# Designing a minibinder against a probable F420-dependent oxidoreductase

The target is a probable F420-dependent oxidoreductase of the MSMEG_2516 family, from Actinomycetes.

Target sequence (possibly a single domain): MTVEHPFRFAVVANGTEGPEWTALAQRVEALGYDALLVTDHVTDRVAAVPALAVAAAHTDRIGVGTFVLNNDLRHPVLLAKDFAALDALSGGRALLGLGAGWMSSDYEVTGVPRERGAVRLARLRQSVGIVRSLLAGAAVDVDGPHYRVRADAGLIAHDGPGPRLLLGGGRRGALEFAAREADIVSVVPPLGPQGPRDVTDLAPQRVDEQVGWVRAASAGRREAPRMNHVVWECFVTARPAPIVAALATAFGTTPDLVAQSPSFLVGSVDSVVDALWSRRERWGFSFVTVPVAALDAFAPVVARLTGR

Starting binder, 64 residues: MRERLVKAVKNTDFLSEEQIKEVMKGFVNFLKLMGYSRKEVKKLIEELEEDKKEWKKRRKKEKK

Predicted structure:
Amino acid sequence: MTVEHPFRFAVVANGTEGPEWTALAQRVEALGYDALLVTDHVTDRVAAVPALAVAAAHTDRIGVGTFVLNNDLRHPVLLAKDFAALDALSGGRALLGLGAGWMSSDYEVTGVPRERGAVRLARLRQSVGIVRSLLAGAAVDVDGPHYRVRADAGLIAHDGPGPRLLLGGGRRGALEFAAREADIVSVVPPLGPQGPRDVTDLAPQRVDEQVGWVRAASAGRREAPRMNHVVWECFVTARPAPIVAALATAFGTTPDLVAQSPSFLVGSVDSVVDALWSRRERWGFSFVTVPVAALDAFAPVVARLTGR
Amino acid sequence: MRERLVKAVKNTDFLSEEQIKEVMKGFVNFLKLMGYSRKEVKKLIEELEEDKKEWKKRRKKEKK
């Protein structure tokens, strides 16, 4: 019996300049990770798409993608063009992570109006439709509330299936949209303009609810999407209790919540492996993203689980 | 967020020296991933380094 969605592991990092970035991409690959993902914040030192192009050029196997691009900052025609090119130039390794936008500083710096969440989600829906049509080589003739696009068939040409699509969020509307349309659904705590607001959103019961929305909305699909979750803090240690206590203080919550929440992983290699099996059983999380700070310490876990 | 991260290191006498280093690295990385400004990240680094110095002073006194 084959596993429909075997474990895969990604590292998420901010883009940086110079040989350190190239070395990171090569080390992610050498340690057996499946992907390197980059953030899209105006505070990042390097823009996401150029960073991915450099990473792809210096690696042979790993996926390269965004986690996630702010849809409000790039037109869908140009987005499709960039990622079709990235996918072709990397030999089919591009992953387009795209979101409705959340970080207030992105809008403040750029002067782009930060509209209501429902409007940003509606704009994302139209953007995804345009991107998918362009990547399929179809003509696009749209005069919608958010975009006007007129493109002849074949405007964007690429060999193979094209970049995979990662969508997600914390709220029902975004998760249901991702469940219907994405190759990978990323489940995260709900975010406000300044980041997480409510620590109860980290609780396993809230994640149960979120996964329930995804499962119901994807039930009509031929194959379920791959489920992704990001671990915000990861510590591989034989002495977890002091670190769990520190995280509880840092996040304004209890040690019990830290120990149970999928946003944290603290424990020995064996206990982290066990936790990941349990999370896959409960929530289907088979594509696991860890922070670059955990790159070396988490590698033994990747060695145990990837492909399984 | 920065203030809670600093408090977490200051108030965790049970952390080993190695664990303090790991926790500081993780906290700094978390702020970067969340898109905090370079100024705020630098401020966190400075405050965490001061807390580590205080932790080392306490450990030396305890050995005597």
């Amino acid at each position: 019996m084959t596993v429909e969605h075997p474990f895969r592991f990604a590292v998420v990092a901010n883009g940086t300049e110079g040989p350190e970035w190239t070395a990171l991409a090569q080390r992610v690959e050498a340690l057996g990770y499946d992907a390197l993902l980059v953030t899209d914040h105006v505070t990042d030192r390097v823009a996401a798409v150029p960073a991915l192009a450099v990473a792809a050029a210096h690696t042979d196997r790993i996926g390269v993608g965004t986690f996630v691009l702010n849809n409000d900052l790039r037109h869908p025609v140009l987005l499709a063009k960039d990622f079709a090119a990235l996918d072709a130039l990397s030999g089919g390794r591009a992953l387009l992570g795209l979101g409705a936008g959340w970080m207030s500083s992105d809008y403040e710096v750029t002067g782009v109006p930060r509209e209501r969440g429902a409007v940003r989600l509606a704009r994302l829906r139209q953007s995804v439709g345009i991107v998918r049509s362009l990547l399929a080589g179809a003509a696009v003739d749209v005069d919608g509330p958010h975009y006007r696009v007129r493109a002849d068939a074949g405007l964007i040409a690429h060999d193979g299936p094209g970049p995979r699509l990662l969508l997600g969020g914390g709220r029902r509307g975004a998760l249901e949209f991702a469940a219907r349309e994405a190759d990978i659904v990323s489940v995260v705590p709900p975010l406000g303009p300044q980041g997480p607001r409510d620590v109860t959103d980290l609780a396993p019961q809230r994640v149960d609810e979120q996964v329930g929305w995804v499962r119901a909305a994807s039930a009509g699909r031929r194959e379920a999407p791959r489920m992704n979750h990001v671990v915000w803090e990861c510590f591989v240690t034989a002495r977890p209790a002091p670190i769990v206590a520190a995280l509880a203080t840092a996040f304004g919550t209890t040690p019990d919540l830290v120990a149970q929440s999928p946003s944290f992983l603290v424990g020995s290699v064996d206990s982290v492996v066990d936790a990941l099996w349990s999370r896959r059983e409960r929530w289907g999380f088979s594509f696991v993203t860890v922070p670059v700070a955990a790159l070396d310490a988490f590698a033994p876990v990747v060695a145990r689980l990837t492909g399984r | 967020m920065r203030e809670r991260l600093v408090k977490a290191v200051k108030n965790t006498d049970f952390l080993s020296e190695e664990q303090i280093k790991e926790v500081m690295k993780g906290f700094v990385n978390f702020l970067k991933l969340m898109g905090y400004s370079r100024k705020e990240v630098k401020k966190l680094i400075e405050e965490l380094e001061e807390d580590k110095k205080e932790w080392k002073k306490r450990r030396k006194k305890e050995k005597k």

All structures and binding effects here are computed predictions, not experimental findings.

## 1. Phe30Met/Leu33Met

Computed against the starting binder, our first reference, Phe30Met/Leu33Met is strongly negative for binding. In the binder's second helix, Phe30 rests against target Trp232 and Phe251, while Leu33 fits among target Val12, Ala13 and Pro291. With two methionines, the binder has no reliable placement. Both are still hydrophobic, so shape may matter at one or both sites.

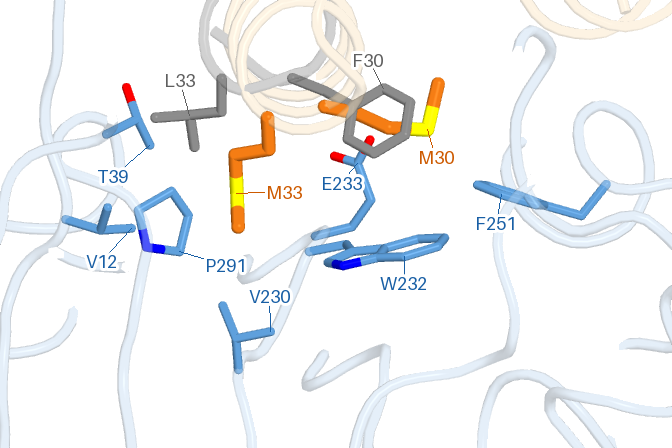
Phe30Met/Leu33Met, with old side chains in gray, new ones in orange, and target residues including Val12, Trp232, Phe251 and Pro291 in blue. Throughout, dashed lines are the polar contacts of just the one model drawn; the text goes by what most predictions agree on, which may be fewer bonds.

## 2. Ala8Tyr/Leu33Thr

Here's the takeaway for Ala8Tyr/Leu33Thr: predicted binding deteriorates sharply. Ala8, in the binder's first helix, lies against target Ala246, Thr249 and Ala250, where tyrosine may not fit. Threonine puts a shorter, polar group into the nonpolar site of binder Leu33. Either could explain why no convincing complex emerges.

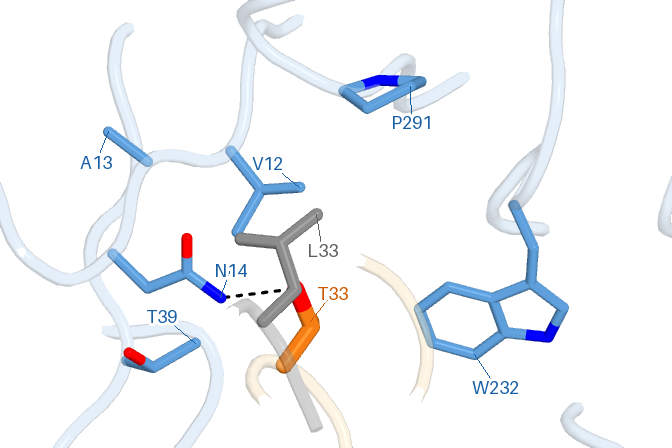
Leu33Thr among target Val12, Ala13, Asn14 and Pro291.

## 3. Leu5Met/Asn11Glu

The modelled interface after Leu5Met/Asn11Glu is plausibly more stable. In the binder's first helix, Leu5 presses on target Ala250, whereas Met5 only grazes it, and position 11 has no lasting contact before or after. Binder Phe14 also loses its packing against target Pro242, so the contacts do not explain the gain. Both substitutions carry forward as the new reference.

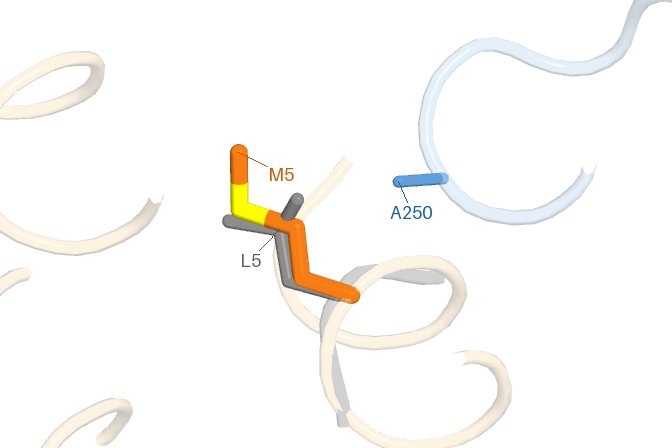
Leu5Met beside target Ala250.

## 4. Met1Ala/Gly26Met

Against the reference, Met1Ala/Gly26Met computes as strongly negative for binding. The variant has no dependable pose. Alanine shortens the binder side chain that meets target Phe251. Binder Gly26, in the second helix, skims target Glu233, Phe235 and Ala293, so adding a side chain there may push the helix away.

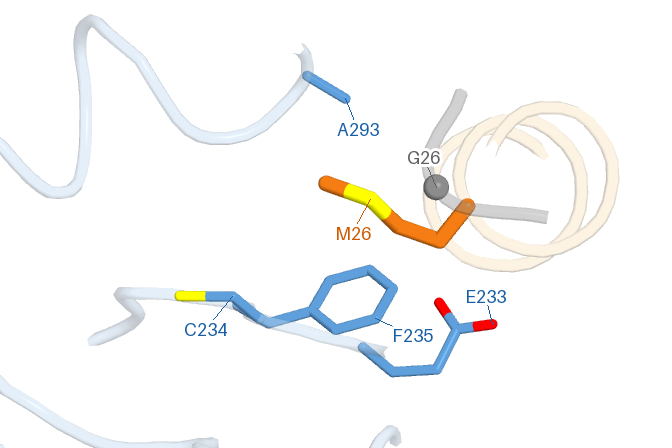
Gly26Met with target Glu233, Cys234, Phe235 and Ala293.

## 5. Lys7Tyr/Glu22Asp

The takeaway for Lys7Tyr/Glu22Asp is that predicted binding holds about steady. Binder Tyr7 leans on target Thr249 as lysine does, and the shorter Asp22 still reaches target Phe235. Both positions appear to allow some variation, but the reference stays as it is.

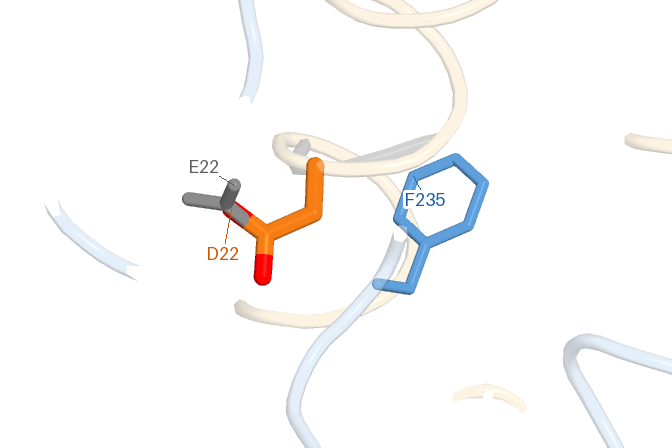
Glu22Asp next to target Phe235.

## 6. Phe30Tyr/Arg38Leu

After Phe30Tyr/Arg38Leu, the interface is predicted to be far less stable. The binder's position becomes uncertain. Tyrosine adds a hydroxyl that may be poorly accommodated near target Trp232 and Phe251. In the binder's third helix, Arg38 hydrogen-bonds to the backbone of target Thr43 and lies against target Arg45. Leucine removes that pairing of like charges, but its side chain cannot supply the hydrogen bond.

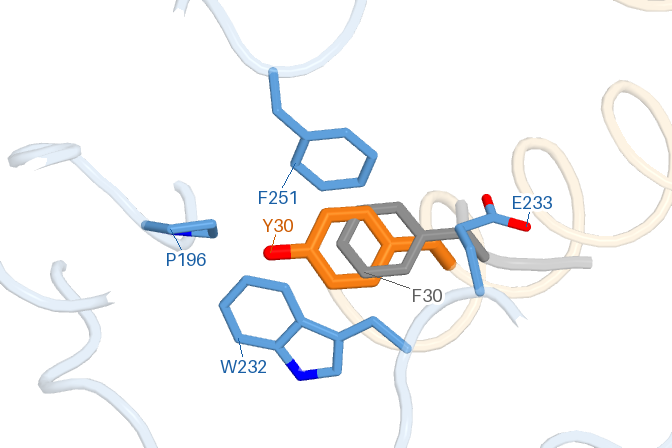
Phe30Tyr laid onto the reference pose, with target Pro196, Trp232, Glu233 and Phe251.

## 7. Met5Leu/Glu40Asp

Computed against the reference, Met5Leu/Glu40Asp is negative for binding. Restoring binder Leu5 brings back fuller contact with target Ala250, and binder Phe27 and Met34 gain packing against target Glu233 and Trp232, respectively. Position 40, in the third helix, has no persistent contact either way. These contacts do not explain the decline. Together with variant 3, it hints that methionine suits position 5 better, though neither variant isolates that change.

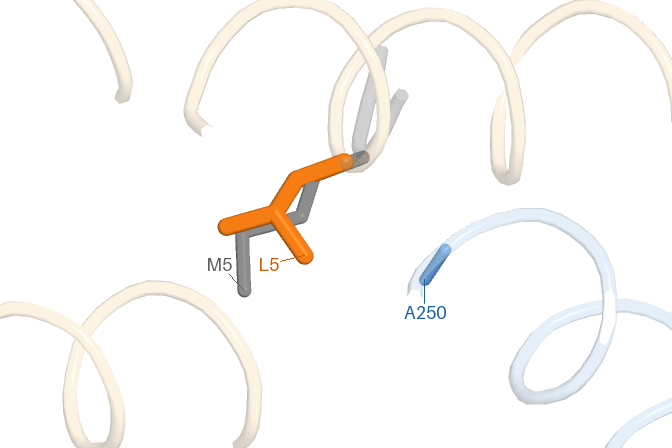
Met5Leu beside target Ala250.

## 8. Thr12Phe/Phe27Tyr

Here's the takeaway for Thr12Phe/Phe27Tyr: modelled binding falls steeply. Binder Thr12, in the loop after the first helix, nestles against target Pro242, Ala245 and Ala246, and binder Phe27 meets target Ala250. No clear binding mode survives, perhaps because a ring crowds the loop or the added hydroxyl lands in nonpolar surroundings.

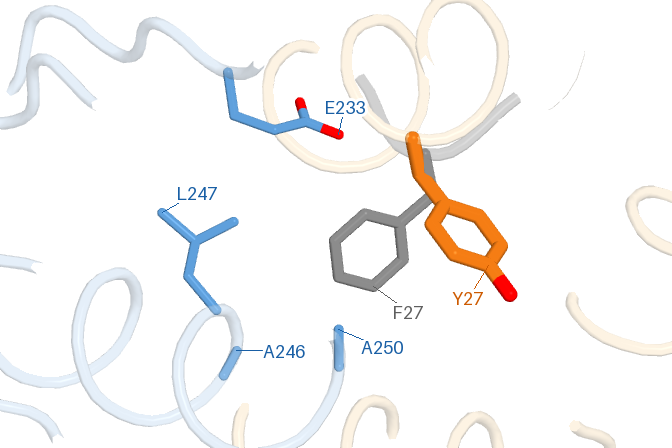
Phe27Tyr overlaid on the reference pose, with target Glu233, Ala246, Leu247 and Ala250.

## 9. Arg4Tyr/Phe30Met

The interface after Arg4Tyr/Phe30Met is expected to be much less stable. In the reference, binder Arg4 lies along target Ala250 and hydrogen-bonds to its backbone, which a rigid tyrosine may struggle to reproduce. Methionine also removes the ring facing target Trp232 and Phe251. Both variants containing Phe30Met lack a trustworthy pose, although each carries a second substitution.

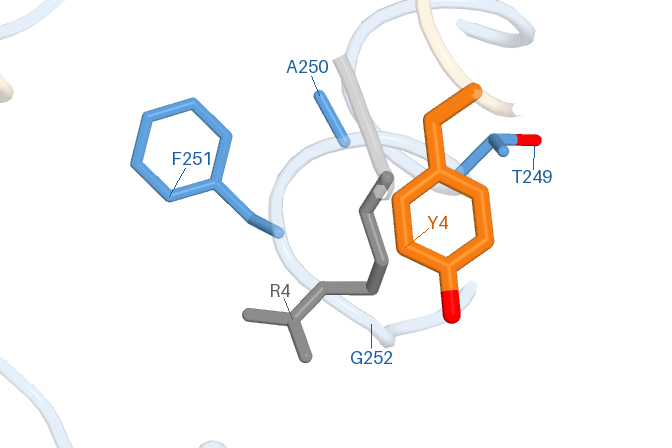
Arg4Tyr laid onto the reference pose, near target Thr249, Ala250, Phe251 and Gly252.

## 10. Arg4Ile/Phe14Ala

The computed effect of Arg4Ile/Phe14Ala is strongly negative for binding. Binder Ile4 touches target Ala250 and Phe251 but lacks arginine's hydrogen bond. Ala14 loses the bond from the binder's backbone to target Arg239. Since alanine has the same backbone atoms, the loop has probably moved.

Nearby, binder Ala8 loses contact with target Ala246, binder Leu15 with target Ile243, and binder Gln19 with the backbone of target Arg239. New packing between binder Met34 and target Trp102 apparently cannot compensate.

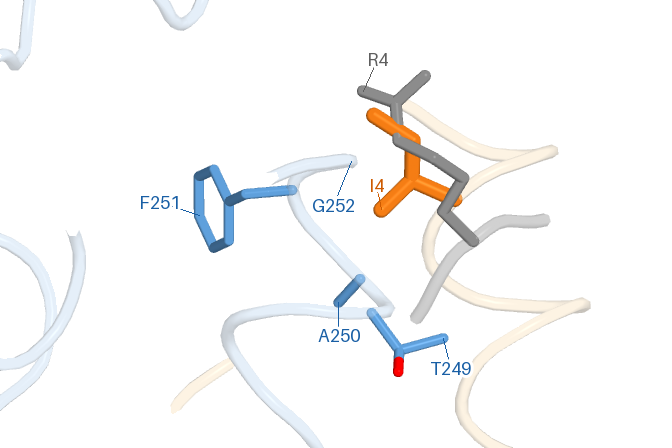
Arg4Ile with target Thr249, Ala250, Phe251 and Gly252.

## 11. Gly26Lys/Lys32Gln

For Gly26Lys/Lys32Gln, the takeaway is a large drop in predicted binding. The binder cannot be placed with confidence. Its Lys32 bonds to target Asn14 through the backbone, which glutamine could in principle preserve. Suspicion therefore falls on position 26, where lysine, like methionine, may be too large despite the opposite charge of nearby target Glu233.

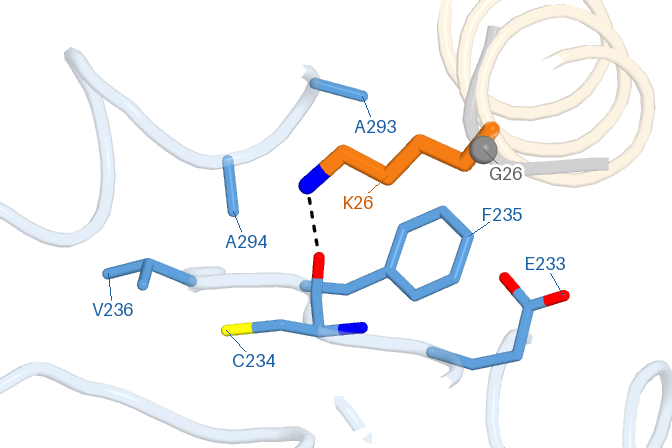
Gly26Lys among target Glu233, Phe235, Val236 and Ala293.

## 12. Leu33Glu/Met34Pro

With Leu33Glu/Met34Pro, the modelled interface is far less stable. Glutamate brings a charge to the nonpolar patch around target Val12 and Pro291. Binder Met34 only brushes target His41, Trp102, Met103 and Trp232, but proline could distort the end of the helix, where the backbone of binder Leu33 bonds to target His41. Either might account for the lack of a well-defined complex.

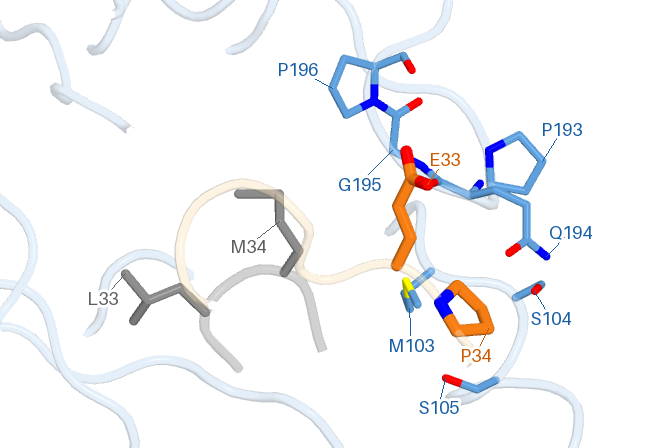
Leu33Glu/Met34Pro overlaid on the reference pose, with target Met103, Ser105, Gln194 and Pro196.

## 13. Met1Val/Glu22Val

Compared with the reference, Met1Val/Glu22Val computes as heavily negative for binding. No reliable pose remains. Valine may be too short to replace binder Met1 against target Phe251. At position 22, facing target Phe235, aspartate is tolerated in variant 5, so lost charge or branching near the backbone is a likelier problem there than length.

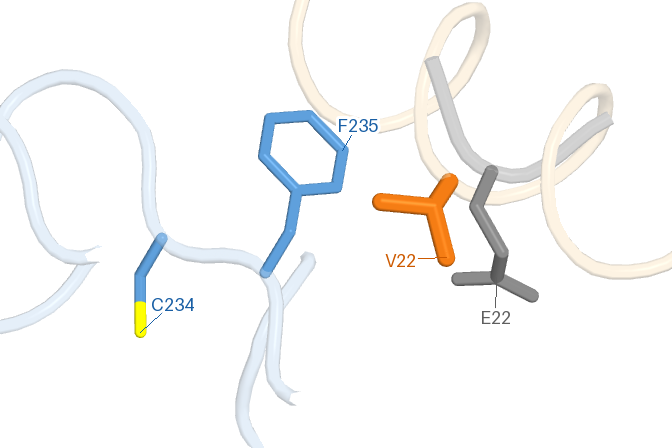
Glu22Val laid onto the reference pose, beside target Cys234 and Phe235.

## 14. Ala8Thr/Leu33Ile

Here's the takeaway for Ala8Thr/Leu33Ile: expected binding deteriorates severely. These modest-looking substitutions leave the binder without a settled position. Both put a branch next to a helical backbone. Threonine may crowd target Ala246 and Thr249, while isoleucine may fit target Val12, Ala13 and Pro291 less well than leucine.

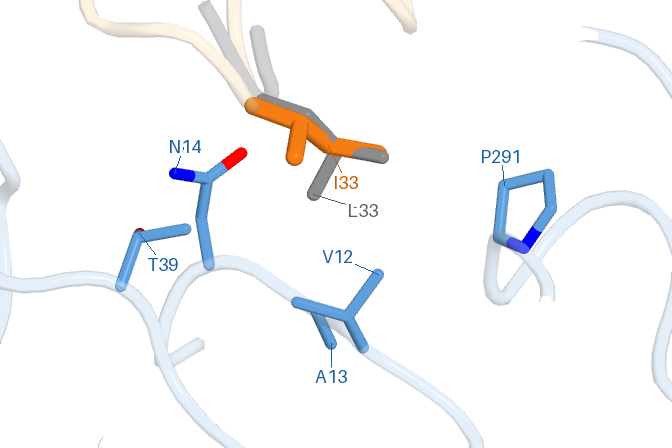
Leu33Ile among target Val12, Ala13, Thr39 and Pro291.

## 15. Leu15Phe/Lys25Trp

The interface after Leu15Phe/Lys25Trp is predicted to be much less stable. Leu15, in the binder's loop, sits against target Pro242 and Ile243, while binder Lys25 contacts target Ala293 and hydrogen-bonds to its backbone. The variant finds no convincing fit, possibly because the rings are too bulky or because lysine's amine is gone.

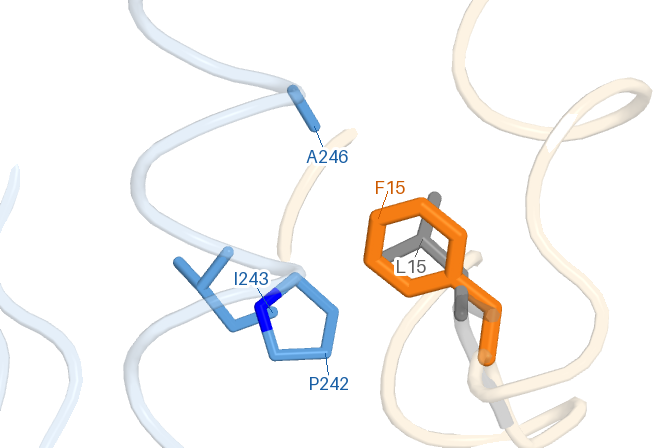
Leu15Phe with target Pro242, Ile243 and Ala246.

## 16. Lys25Arg/Leu33Ala

Computed against the reference, Lys25Arg/Leu33Ala is strongly negative for binding. The binder shifts: its Arg25 has no stable partner, and its Ala33 meets target Trp232 instead of the leucine's usual site. Binder Val23 picks up target Ala246 and Leu247, and the backbone of binder Phe27 bonds to target Glu233, but binder Met1 and Arg4 lose their hold on target Phe251 and Ala250. One or both of the replaced side chains probably help keep the binder aligned.

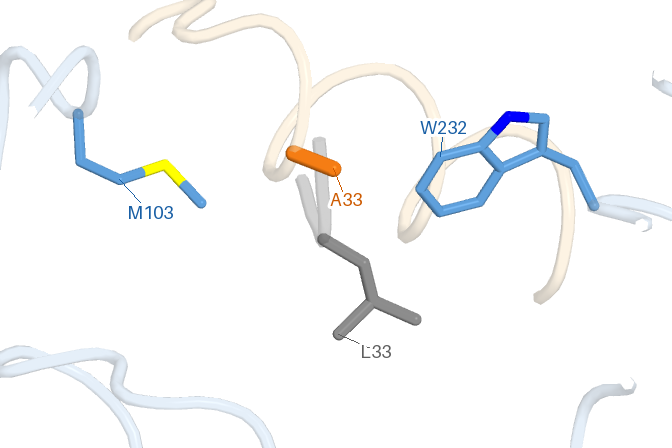
Leu33Ala with the reference binder laid onto the new pose, near target Met103 and Trp232.

## 17. Thr12Ser/Phe14Glu

The takeaway for Thr12Ser/Phe14Glu is that predicted binding improves. Binder Ser12 gives up threonine's contacts with target Pro242, Ala245 and Ala246. Binder Glu14 keeps the backbone hydrogen bond to target Arg239 and adds packing against target Pro242. Farther away, binder Met34 gains contact with target Trp102, while binder Gly35 loses its backbone bond to target Thr43.

Glutamate reaches farther than the alanine of variant 10 and may complement the charge of target Arg239, though no salt bridge is seen. Serine might also let the loop settle differently. Neither can be credited alone, and both carry forward.

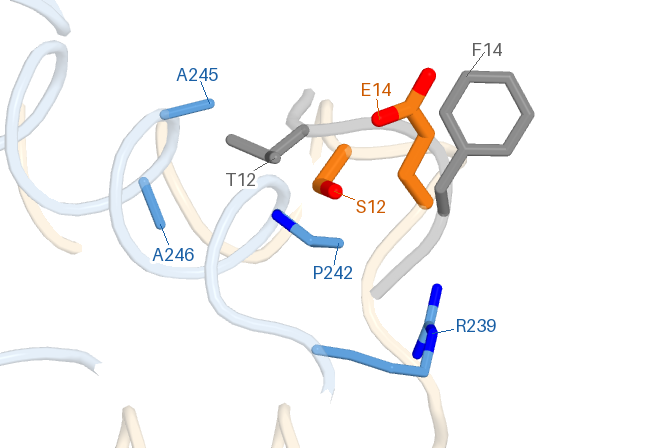
Thr12Ser/Phe14Glu with target Arg239, Pro242, Ala245 and Ala246.

## The final design

Variant 17 is the best overall, carrying Leu5Met/Asn11Glu/Thr12Ser/Phe14Glu. It is predicted to bind far better than the starting binder, with a confidently modelled interface.

Final sequence: MRERMVKAVKESDELSEEQIKEVMKGFVNFLKLMGYSRKEVKKLIEELEEDKKEWKKRRKKEKK

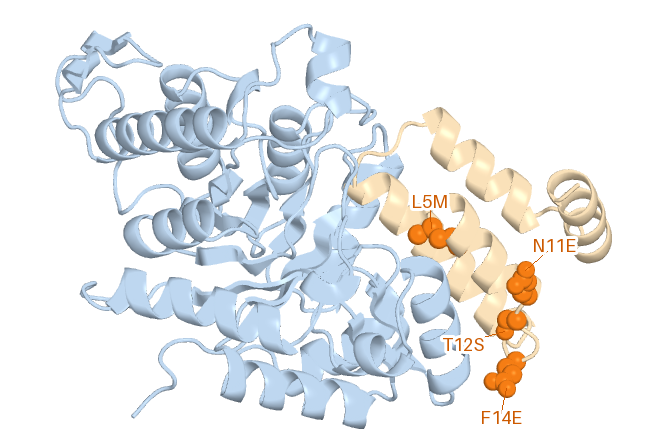
The whole final complex, with the target in pale blue, the binder in pale orange, and side chains that differ from the start as orange spheres.

## What this target wants from a binder

The predictions favor a closely fitted hydrophobic face on the binder's second helix. Its Val23 meets target Phe235 and Ile243, its Phe27 meets target Leu247 and Ala250, and its Phe30 meets target Pro196, Trp232 and Phe251. At the helix end, binder Leu33 fits target Val12, Ala13 and Pro291, and binder Met34 reaches target Trp102, Leu191 and Pro196.

Around that face, they favor polar side chains that hydrogen-bond to the target's backbone: binder Arg4 to target Ala250, binder Gln19 to target Arg239, binder Lys25 and Asn29 to target Ala293, and binder Arg38 to target Thr43. They also favor keeping the binder's Ala8 and Gly26 small and its Met1 and Leu15 in place. Positions 7 and 22 allow some latitude, and the gains come with Met5/Glu11 in the first helix and Ser12/Glu14 in the following loop.

Because the substitutions come in pairs, individual blame is an inference. Still, the predictions argue against adding bulk at binder positions 8 and 26, shortening Met1, or replacing Arg4, Phe30 or Leu33, even with close chemical relatives in the last two cases.